# Designing a minibinder against dTDP-4-dehydrorhamnose 3,5-epimerase

The target is dTDP-4-dehydrorhamnose 3,5-epimerase, a bacterial enzyme that helps make the sugar rhamnose.

Target sequence: MIFTETELPGAFIIDVDRMADERGFFARSWCVDEFAAHGILMPPLQANVSSNPRRGTLRGMHYQLAPYEETKLVRCTRGAIYDVIVDLREESPTYGQWLGVELTADSFRMLFVPARFAHGFVTLTDNTDVCYQVSAKYAPGSERGLRWNDPSINIQWPLEPVLISEKDQNHPDFHLLVPSAEGQLSD

Starting sequence of the 68-residue binder: SSSRKAELLKEMEDPDNPNVYYRLIRRKDRDGKYRYFLLRYVKSDDGFTLYLYGKSVSPEEAKEILAQ

In silico complex, binder last:
């Protein structure tokens, strides 16, 4: 696999190394040793699929609180998505910055999402399927969200979403996320 | 949907990556103050803009970018 670190430290674009012949190609798309060599120490524990019949379906922006922080390996297995991550690590030099990647079934491209990132996507085609390999089980009490159209992050979605769940429409703005203990001394 | 337009202030080529561009924009927030964003993008073969990365920048940083 070919690992390209993004502008957000610890997030990787991962491409397959294709071994081609007259039938098509063979490629590794997951390897514990290759991930470990790039410092990925939280291997996926669960795999999920979302099936999205409609172009312009938005899901996100999602993350989980400690101790249930999760990493994700995201791929599009049918159709295409614009996949977005936001760095929520308060100590990071890229805190509050975002990155978007087009993931398509035909490219076989993947995005590795570190712990403490918000993640979401918008579908670019009808009949789009997304596979997620995650490093933590779903923990309903620890699930949190960031508003997809937060004006301070200002994610530049490539189309206007046409379908968003009620839950995903009602996530808080970035400035309302849990403040740092040093910055919040109220009583 | 079209009522709060971003204003384009400057476009620049990435000197190290052909076909990659930067765009400085501003937008009024709810309290009427301007926010500034630096965006990295590519143009697709059919002319659509695809954004790759974005960050908020201070008014001071925006002024420095405009002076380049």
């Amino acid at each position: 696999m070919i690992f390209t670190e993004t502008e957000l430290p610890g997030a990787f674009i991962i491409d397959v190394d294709r071994m081609a012949d007259e039938r098509g190609f063979f490629a590794r798309s997951w390897c514990v040793d290759e991930f470990a060599a790039h410092g990925i120490l939280m291997p996926p524990l669960q795999a999920n699929v979302s099936s999205n019949p409609r172009r312009g379906t938005l899901r996100g922006m999602h993350y989980q609180l400690a101790p249930y922080e999760e990493t994700k390996l995201v791929r599009c297995t049918r159709g295409a998505i614009y996949d977005v991550i936001v760095d929520l690590r308060e100590e990071s030099p890229t805190y509050g910055q975002w990155l978007g990647v087009e993931l398509t079934a035909d490219s076989f491209r993947m995005l590795f999402v570190p712990a403490r990132f918000a993640h979401g996507f918008v579908t670019l085609t009808d009949n789009t399927d997304v596979c997620y390999q995650v490093s933590a089980k779903y923990a309903p009490g620890s699930e949190r969200g960031l508003r997809w159209n937060d004006p301070s992050i200002n994610i530049q979605w490539p189309l206007e979403p046409v379908l968003i769940s009620e839950k995903d429409q009602n996530h808080p703005d970035f400035h309302l996320l849990v403040p740092s203990a040093e910055g919040q001394l109220s009583d | 949907s079209s009522s709060r337009k971003a204003e384009l202030l400057k476009e620049m080529e990435d000197p190290d990556n052909p076909n990659v561009y930067y765009r400085l924009i501003r937008r009024k927030d709810r309290d009427g103050k301007y926010r500034y964003f630096l965006l990295r993008y590519v143009k697709s073969d059919d002319g659509f803009t695809l954004y790759l990365y974005g960050k908020s920048v201070s008014p001071e940083e925006a002024k420095e970018i405009l002076a380049q």

The site includes a target strand running from Gln97 to Glu102, flanked by loops carrying Glu7 and Ser152, Asn154 and Gln156. The binder's fourth strand pairs with it through backbone hydrogen bonds, from Leu52 to target Gly100 and from Gly54 to target Trp98. Its second and third strands reach the loops.

All structures and binding effects here come from computation, not experiment. Each design is compared with the parent sequence, the best so far. Residues belong to the binder unless marked as the target's.

## Design 1

Q: What does Arg27→Ser/Arg40→Gln do?

A: The design ranks far lower. In the parent, Arg27 hydrogen-bonds to target Asn154 and Arg40 forms a salt bridge with target Glu7. Serine has little reach and glutamine has no charge, so either loss could explain why the model finds no reliable binding mode.

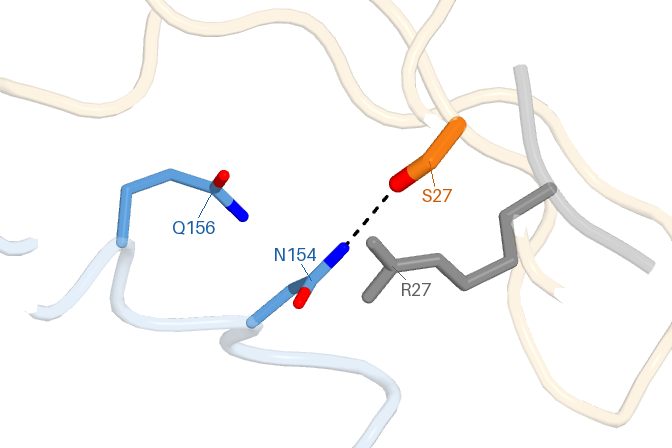
Arg27→Ser near target Asn154 and Gln156, with the old side chain gray, the new one orange and target residues blue. The close-ups each come from a single predicted structure, whose polar contacts are dashed; the text goes by what most predictions agree on, which may be fewer bonds.

## Design 2

Q: How does Ile25→Leu/Arg40→Lys/Leu50→Val fare?

A: It is predicted to bind worse. Lys40 keeps the salt bridge, and position 25 still only grazes the target. On the fourth strand, Leu50 rested against target Tyr82 and Pro158, whereas the smaller valine just brushes target Gly100. The binder shifts and loses the backbone bond at Leu52, a plausible cost that cannot be assigned to one mutation.

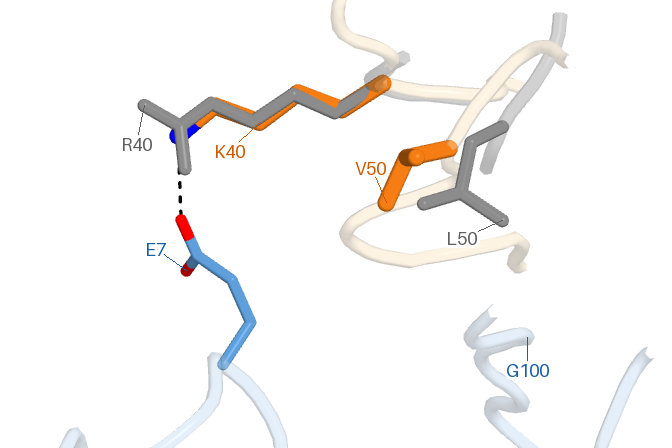
Leu50→Val and Arg40→Lys with target Glu7 and Gly100, the old binder overlaid on the new pose.

## Design 3

Q: What follows from Arg27→Ser/Gly54→Asn?

A: The modelled interaction gets much weaker, and no dependable pose emerges. Serine again may fall short of target Asn154, while asparagine adds a side chain where Gly54 pairs with target Trp98. Either could be responsible.

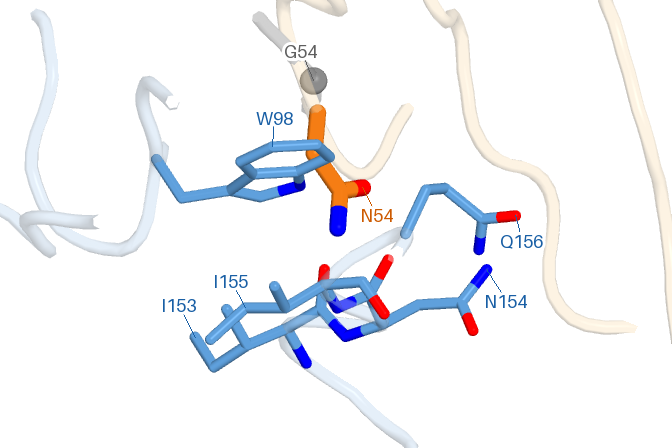
Gly54→Asn overlaid on the parent's pose, near target Trp98 and Ile153 through Gln156.

## Design 4

Q: What about Ile25→Tyr/Tyr51→Asn/Gly54→Tyr?

A: This is predicted to bind far more weakly, with no convincing placement. Tyr51, which lay against target Gln156, loses its ring, while rings appear at the interface's fringe (25) and within the strand pairing (54). Both lost packing and crowding are possible.

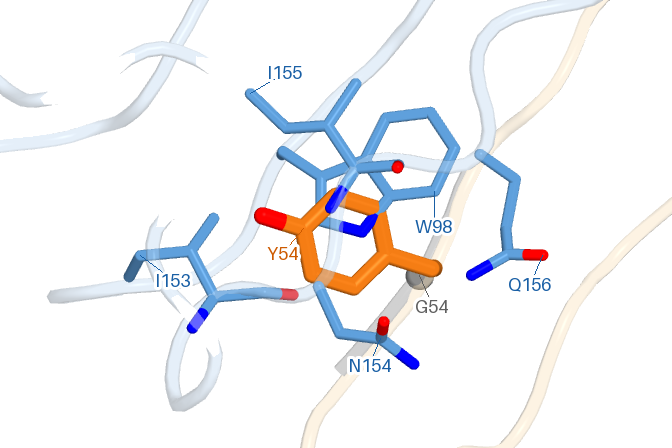
Gly54→Tyr overlaid on the parent's pose, near target Trp98 and Ile153 through Gln156.

## Design 5

Q: How does the complex respond to Leu50→Ile/Leu52→Phe/Gly54→Ala?

A: The mutations are predicted to destabilize it greatly, leaving the pose uncertain. All three lie on the fourth strand's target-facing side. The two positions bonded to target Gly100 and Trp98 both grow, which may hold the backbones apart.

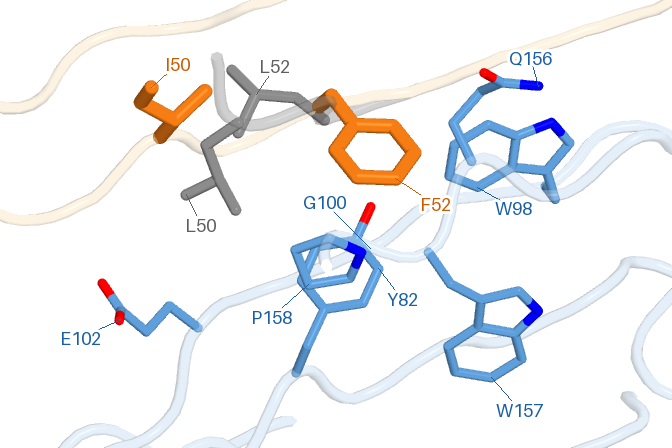
Leu52→Phe and Leu50→Ile overlaid on the parent's pose, near target Tyr82, Trp98, Gly100 and Glu102.

## Design 6

Q: What does Leu50→Ile do alone?

A: It is predicted to bind better and becomes the parent sequence. Position 50 trades its packing against target Tyr82 and Pro158 for a backbone bond with target Glu102. The binder shifts, and Tyr51 leaves target Tyr82 and Gln156 for target Glu7 and Ile13. Isoleucine favors strands, which may help extend the pairing, although the similarly branched valine made no such bond in design 2.

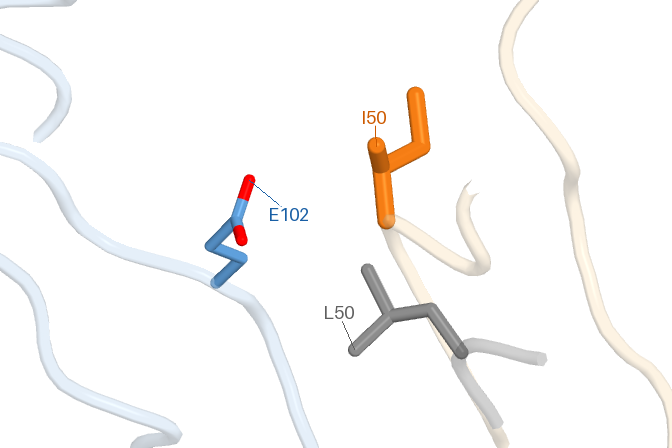
Leu50→Ile beside target Glu102, the old binder overlaid on the new pose.

## Design 7

Q: Where does Arg35→His/Lys55→Asn land?

A: It ranks far below the parent. Arg35, on the third strand, lay against target Ser152, and Lys55, on the fourth, against target Gln97. Shorter replacements may not reach, but without a trustworthy pose this remains a guess.

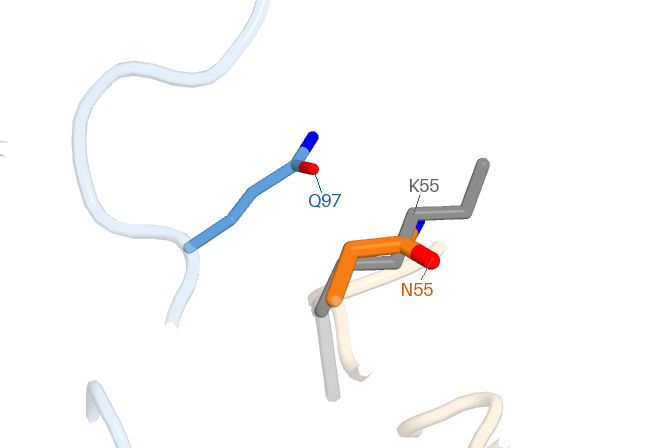
Lys55→Asn overlaid on the parent's pose, near target Gln97.

## Design 8

Q: What is the effect of Thr49→Ile?

A: The modelled interaction gets stronger, and the mutation is kept. Thr49, in the loop before the fourth strand, had no lasting contact, and isoleucine only skims target Glu102. So little contact hardly explains the gain; perhaps the strand's entrance is steadier.

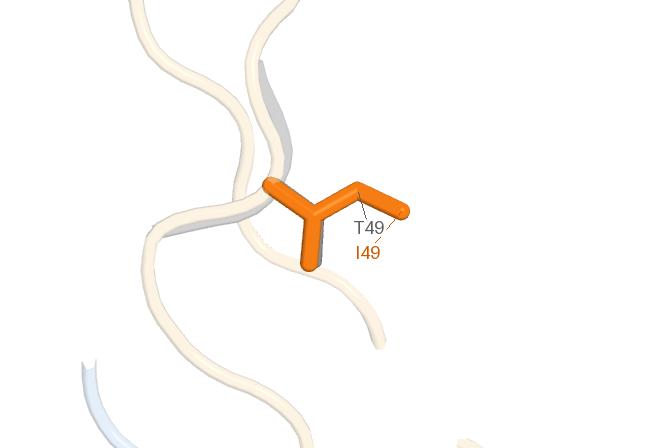
Thr49→Ile, with no target residue near enough to draw.

## Design 9

Q: How does Arg27→Gln compare?

A: It is predicted to bind more weakly. Glutamine preserves the hydrogen bond from the second strand to target Asn154, so the contacts offer no explanation. Arginine's length or charge may matter in this parent.

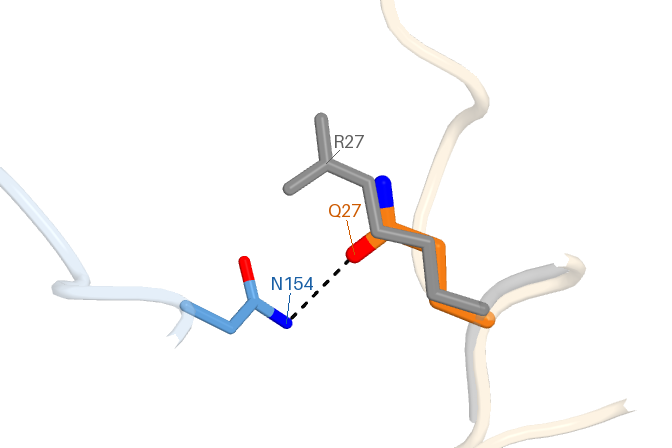
Arg27→Gln beside target Asn154.

## Design 10

Q: What comes of Leu52→Gln/Ser56→Gln?

A: Predicted binding is about unchanged, so the parent stays. Gln52 retains leucine's contacts with target Trp98 and Gly100, and replaces packing on target Gln156 with hydrogen bonds to that residue's backbone and to target Tyr82. These may merely repay the cost of taking an amide out of water. Position 56 skims target Ser152 either way.

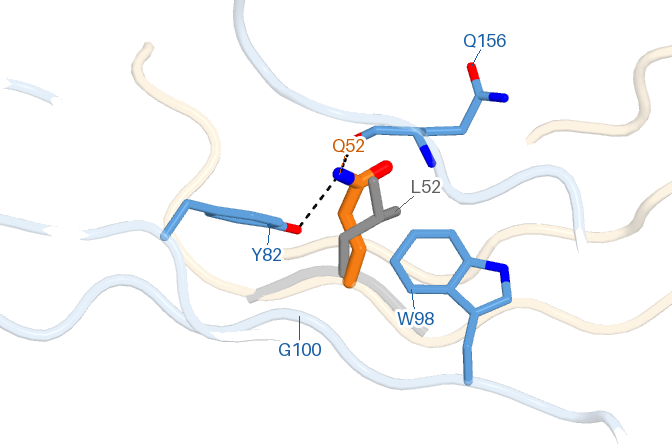
Leu52→Gln among target Tyr82, Trp98, Gly100 and Gln156.

## Design 11

Q: What happens with Pro59→Val?

A: The design is predicted to bind much worse. Neither residue at this helix position has a stable target contact, yet the binder shifts. Ile50 loses its bond to target Glu102, and Tyr51 swings from target Glu7 back to its starting partners. The effect appears indirect.

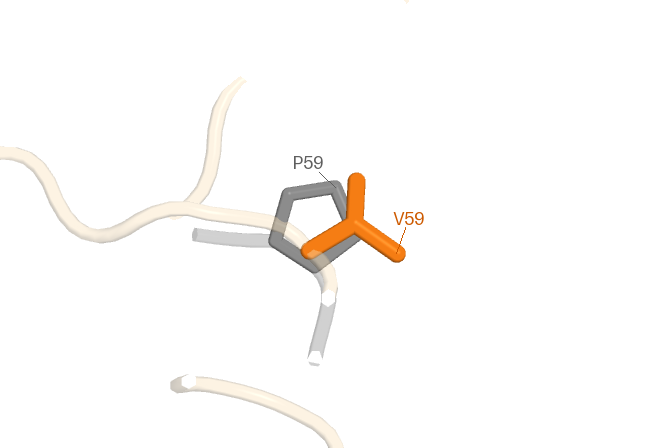
Pro59→Val, with no target residue near enough to draw.

## Design 12

Q: How does Arg27→Gln/Tyr51→Arg/Tyr53→His perform?

A: It is predicted to bind more tightly, and all three mutations carry forward. Arg51 turns tyrosine's hydrogen bond with target Glu7 into a salt bridge while still lying along target Ile13 and Leu99. Arg40 now packs against that glutamate too. His53 loses touch with target Leu8 but keeps the hydrogen bond to target Gln97, and Gln27 still bonds to target Asn154.

The added charge pairing is a likely contributor, though no design isolates it. The gain comes despite losing Ile50's backbone bond and including Gln27, which ranked lower alone.

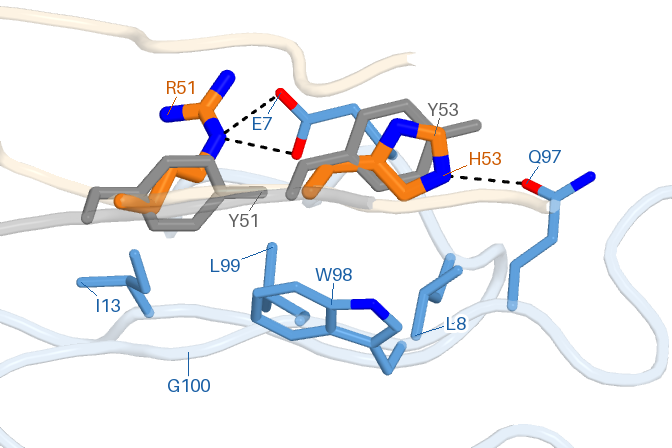
Tyr51→Arg and Tyr53→His near target Glu7, Leu8, Ile13, Gln97 and Leu99.

## Design 13

Q: What does Tyr34→Trp/Leu52→Val bring?

A: The pair is predicted to stabilize the complex and joins the parent sequence. Position 34, on the third strand, makes no regular target contact before or after. Val52 keeps leucine's contacts with target Trp98 and Gly100, and Ile25 now rests on target Gln156. Compact, strand-favoring valine may fit more snugly, but tryptophan could also help through the fold.

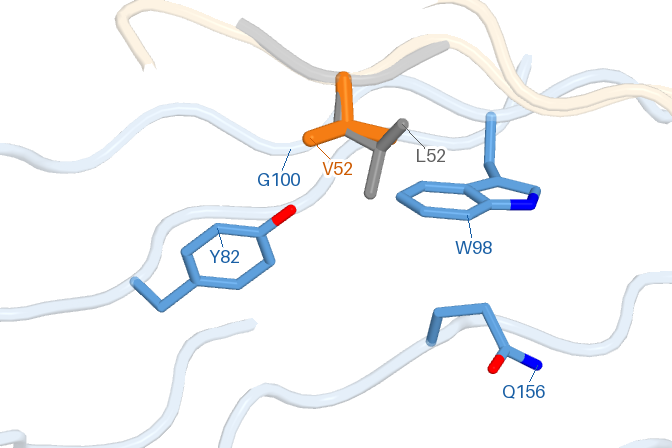
Leu52→Val among target Tyr82, Trp98, Gly100 and Gln156.

## Design 14

Q: Where does Ile25→Met/Arg30→Ser/Pro59→Val rank?

A: About level with the parent, which is retained. Ser30 removes a positive loop charge near target Arg147, but Met25 gives up the packing on target Gln156. Val59 stays clear of the interface. Other contacts are gained at target Gln156 and Trp98 and lost at target Ser152, so the effects may cancel.

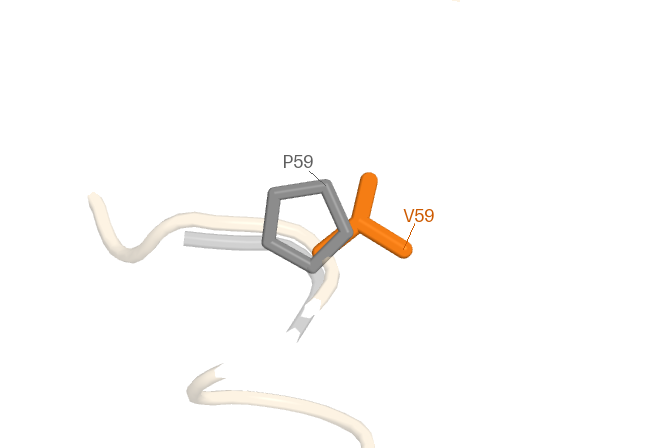
Pro59→Val, with no target residue near enough to draw.

## Design 15

Q: What does Val52→Gln change?

A: The modelled interaction gets weaker. Glutamine keeps the contacts with target Trp98 and Gly100 and adds a hydrogen bond to target Tyr82, while Ile50 regains its backbone bond. Extra hydrogen bonds evidently guarantee nothing. Glutamine roughly matched leucine in design 10, so valine's shape may be the advantage.

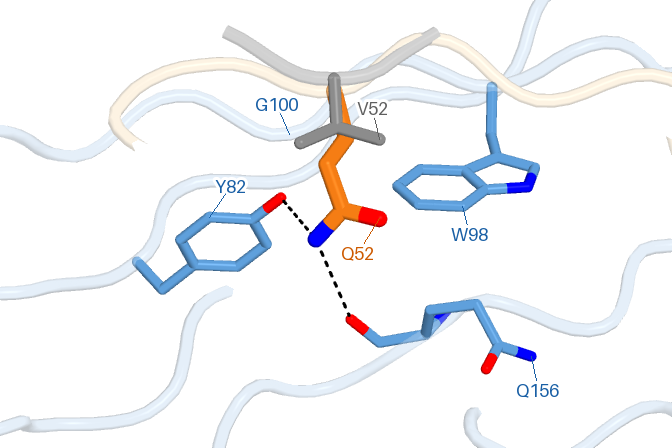
Val52→Gln among target Tyr82, Trp98, Gly100 and Gln156.

## Design 16

Q: And Val52→Gln/Ser56→Gln together?

A: They are predicted to destabilize the complex considerably. Gln52 again bonds to target Tyr82, now also packing against it, and Ile25 loses target Gln156. The larger drop than in design 15 suggests a cost from Gln56, which its unchanged light touch on target Ser152 does not explain.

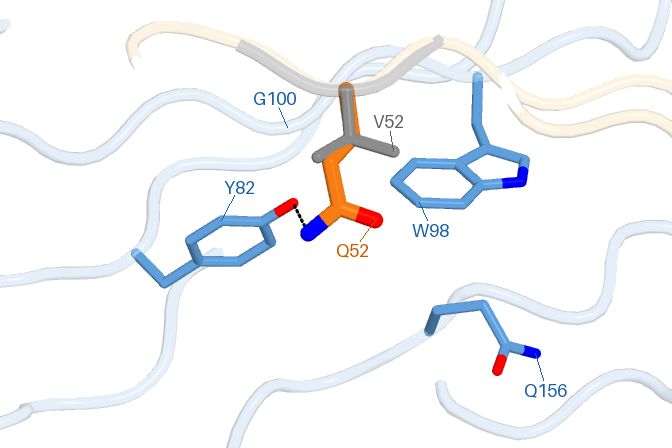
Val52→Gln among target Tyr82, Trp98, Gly100 and Gln156.

## Design 17

Q: What does Gly54→Tyr do alone?

A: Predicted binding is far worse, and no credible pose remains. Glycine's backbone pairs with target Trp98 close to the target loop around Asn154, probably leaving little room for a side chain. Crowding would also fit the earlier asparagine and alanine designs, though both carried other mutations.

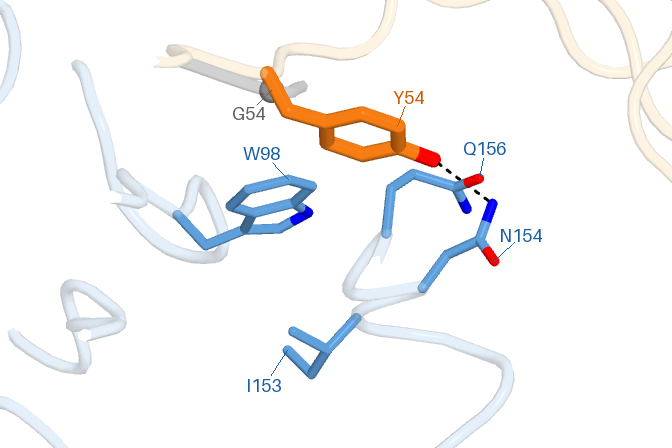
Gly54→Tyr near target Trp98, Ile153, Asn154 and Gln156.

## Design 18

Q: What does Pro59→Val do in the current parent?

A: It ranks about the same and is not adopted. Position 59 remains off the interface, and the only new contact is Arg30 against target Pro151. Unlike in design 11, the binder stays put, suggesting that the mutation's effect depends on the surrounding sequence.

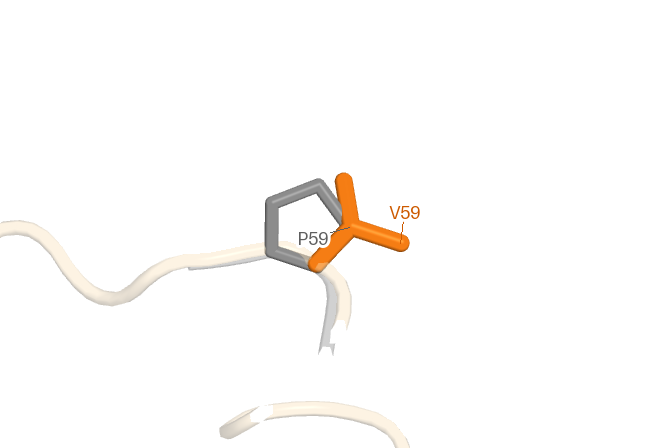
Pro59→Val, with no target residue near enough to draw.

## The final design

Design 13 is the best overall, ranking far above the start with a confidently predicted interface. It carries Arg27→Gln/Tyr34→Trp/Thr49→Ile/Leu50→Ile/Tyr51→Arg/Leu52→Val/Tyr53→His.

Final sequence: SSSRKAELLKEMEDPDNPNVYYRLIRQKDRDGKWRYFLLRYVKSDDGFIIRVHGKSVSPEEAKEILAQ

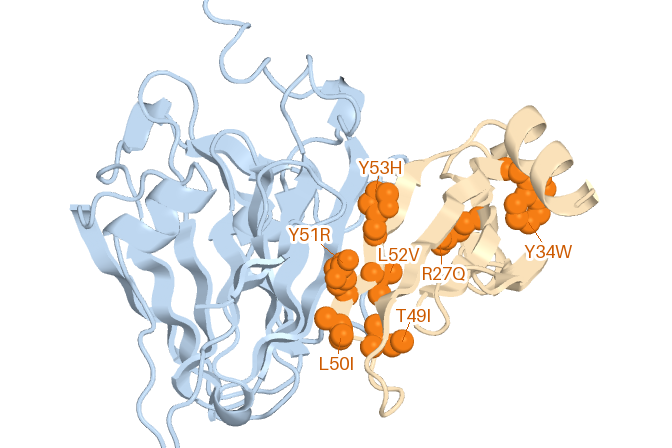
The final complex, with the target pale blue, the binder pale orange and side chains that differ from the start as orange spheres.

## What this target wants

The predictions favor a binder strand paired with target Trp98 and Gly100, with compact, hydrophobic valine at 52 and glycine at 54. Isoleucines at 49 and 50 each helped, though neither keeps a firm contact in the final complex.

Around this strand, the best design sets two positive side chains, Arg40 and Arg51, against target Glu7. His53 hydrogen-bonds to target Gln97, with long Lys55 alongside. At the other target loop, position 27 needs enough reach to hydrogen-bond with target Asn154, while Arg35 and Phe37 cover target Ser152, and Ile25 and Leu39 pack against target Gln156.

The predictions argue against enlarging Gly54 or replacing Val52 with glutamine, especially alongside Gln56. Less certainly, since these came only in combinations, they disfavor serine at 27, losing the charge at 40, and shortening 35 and 55.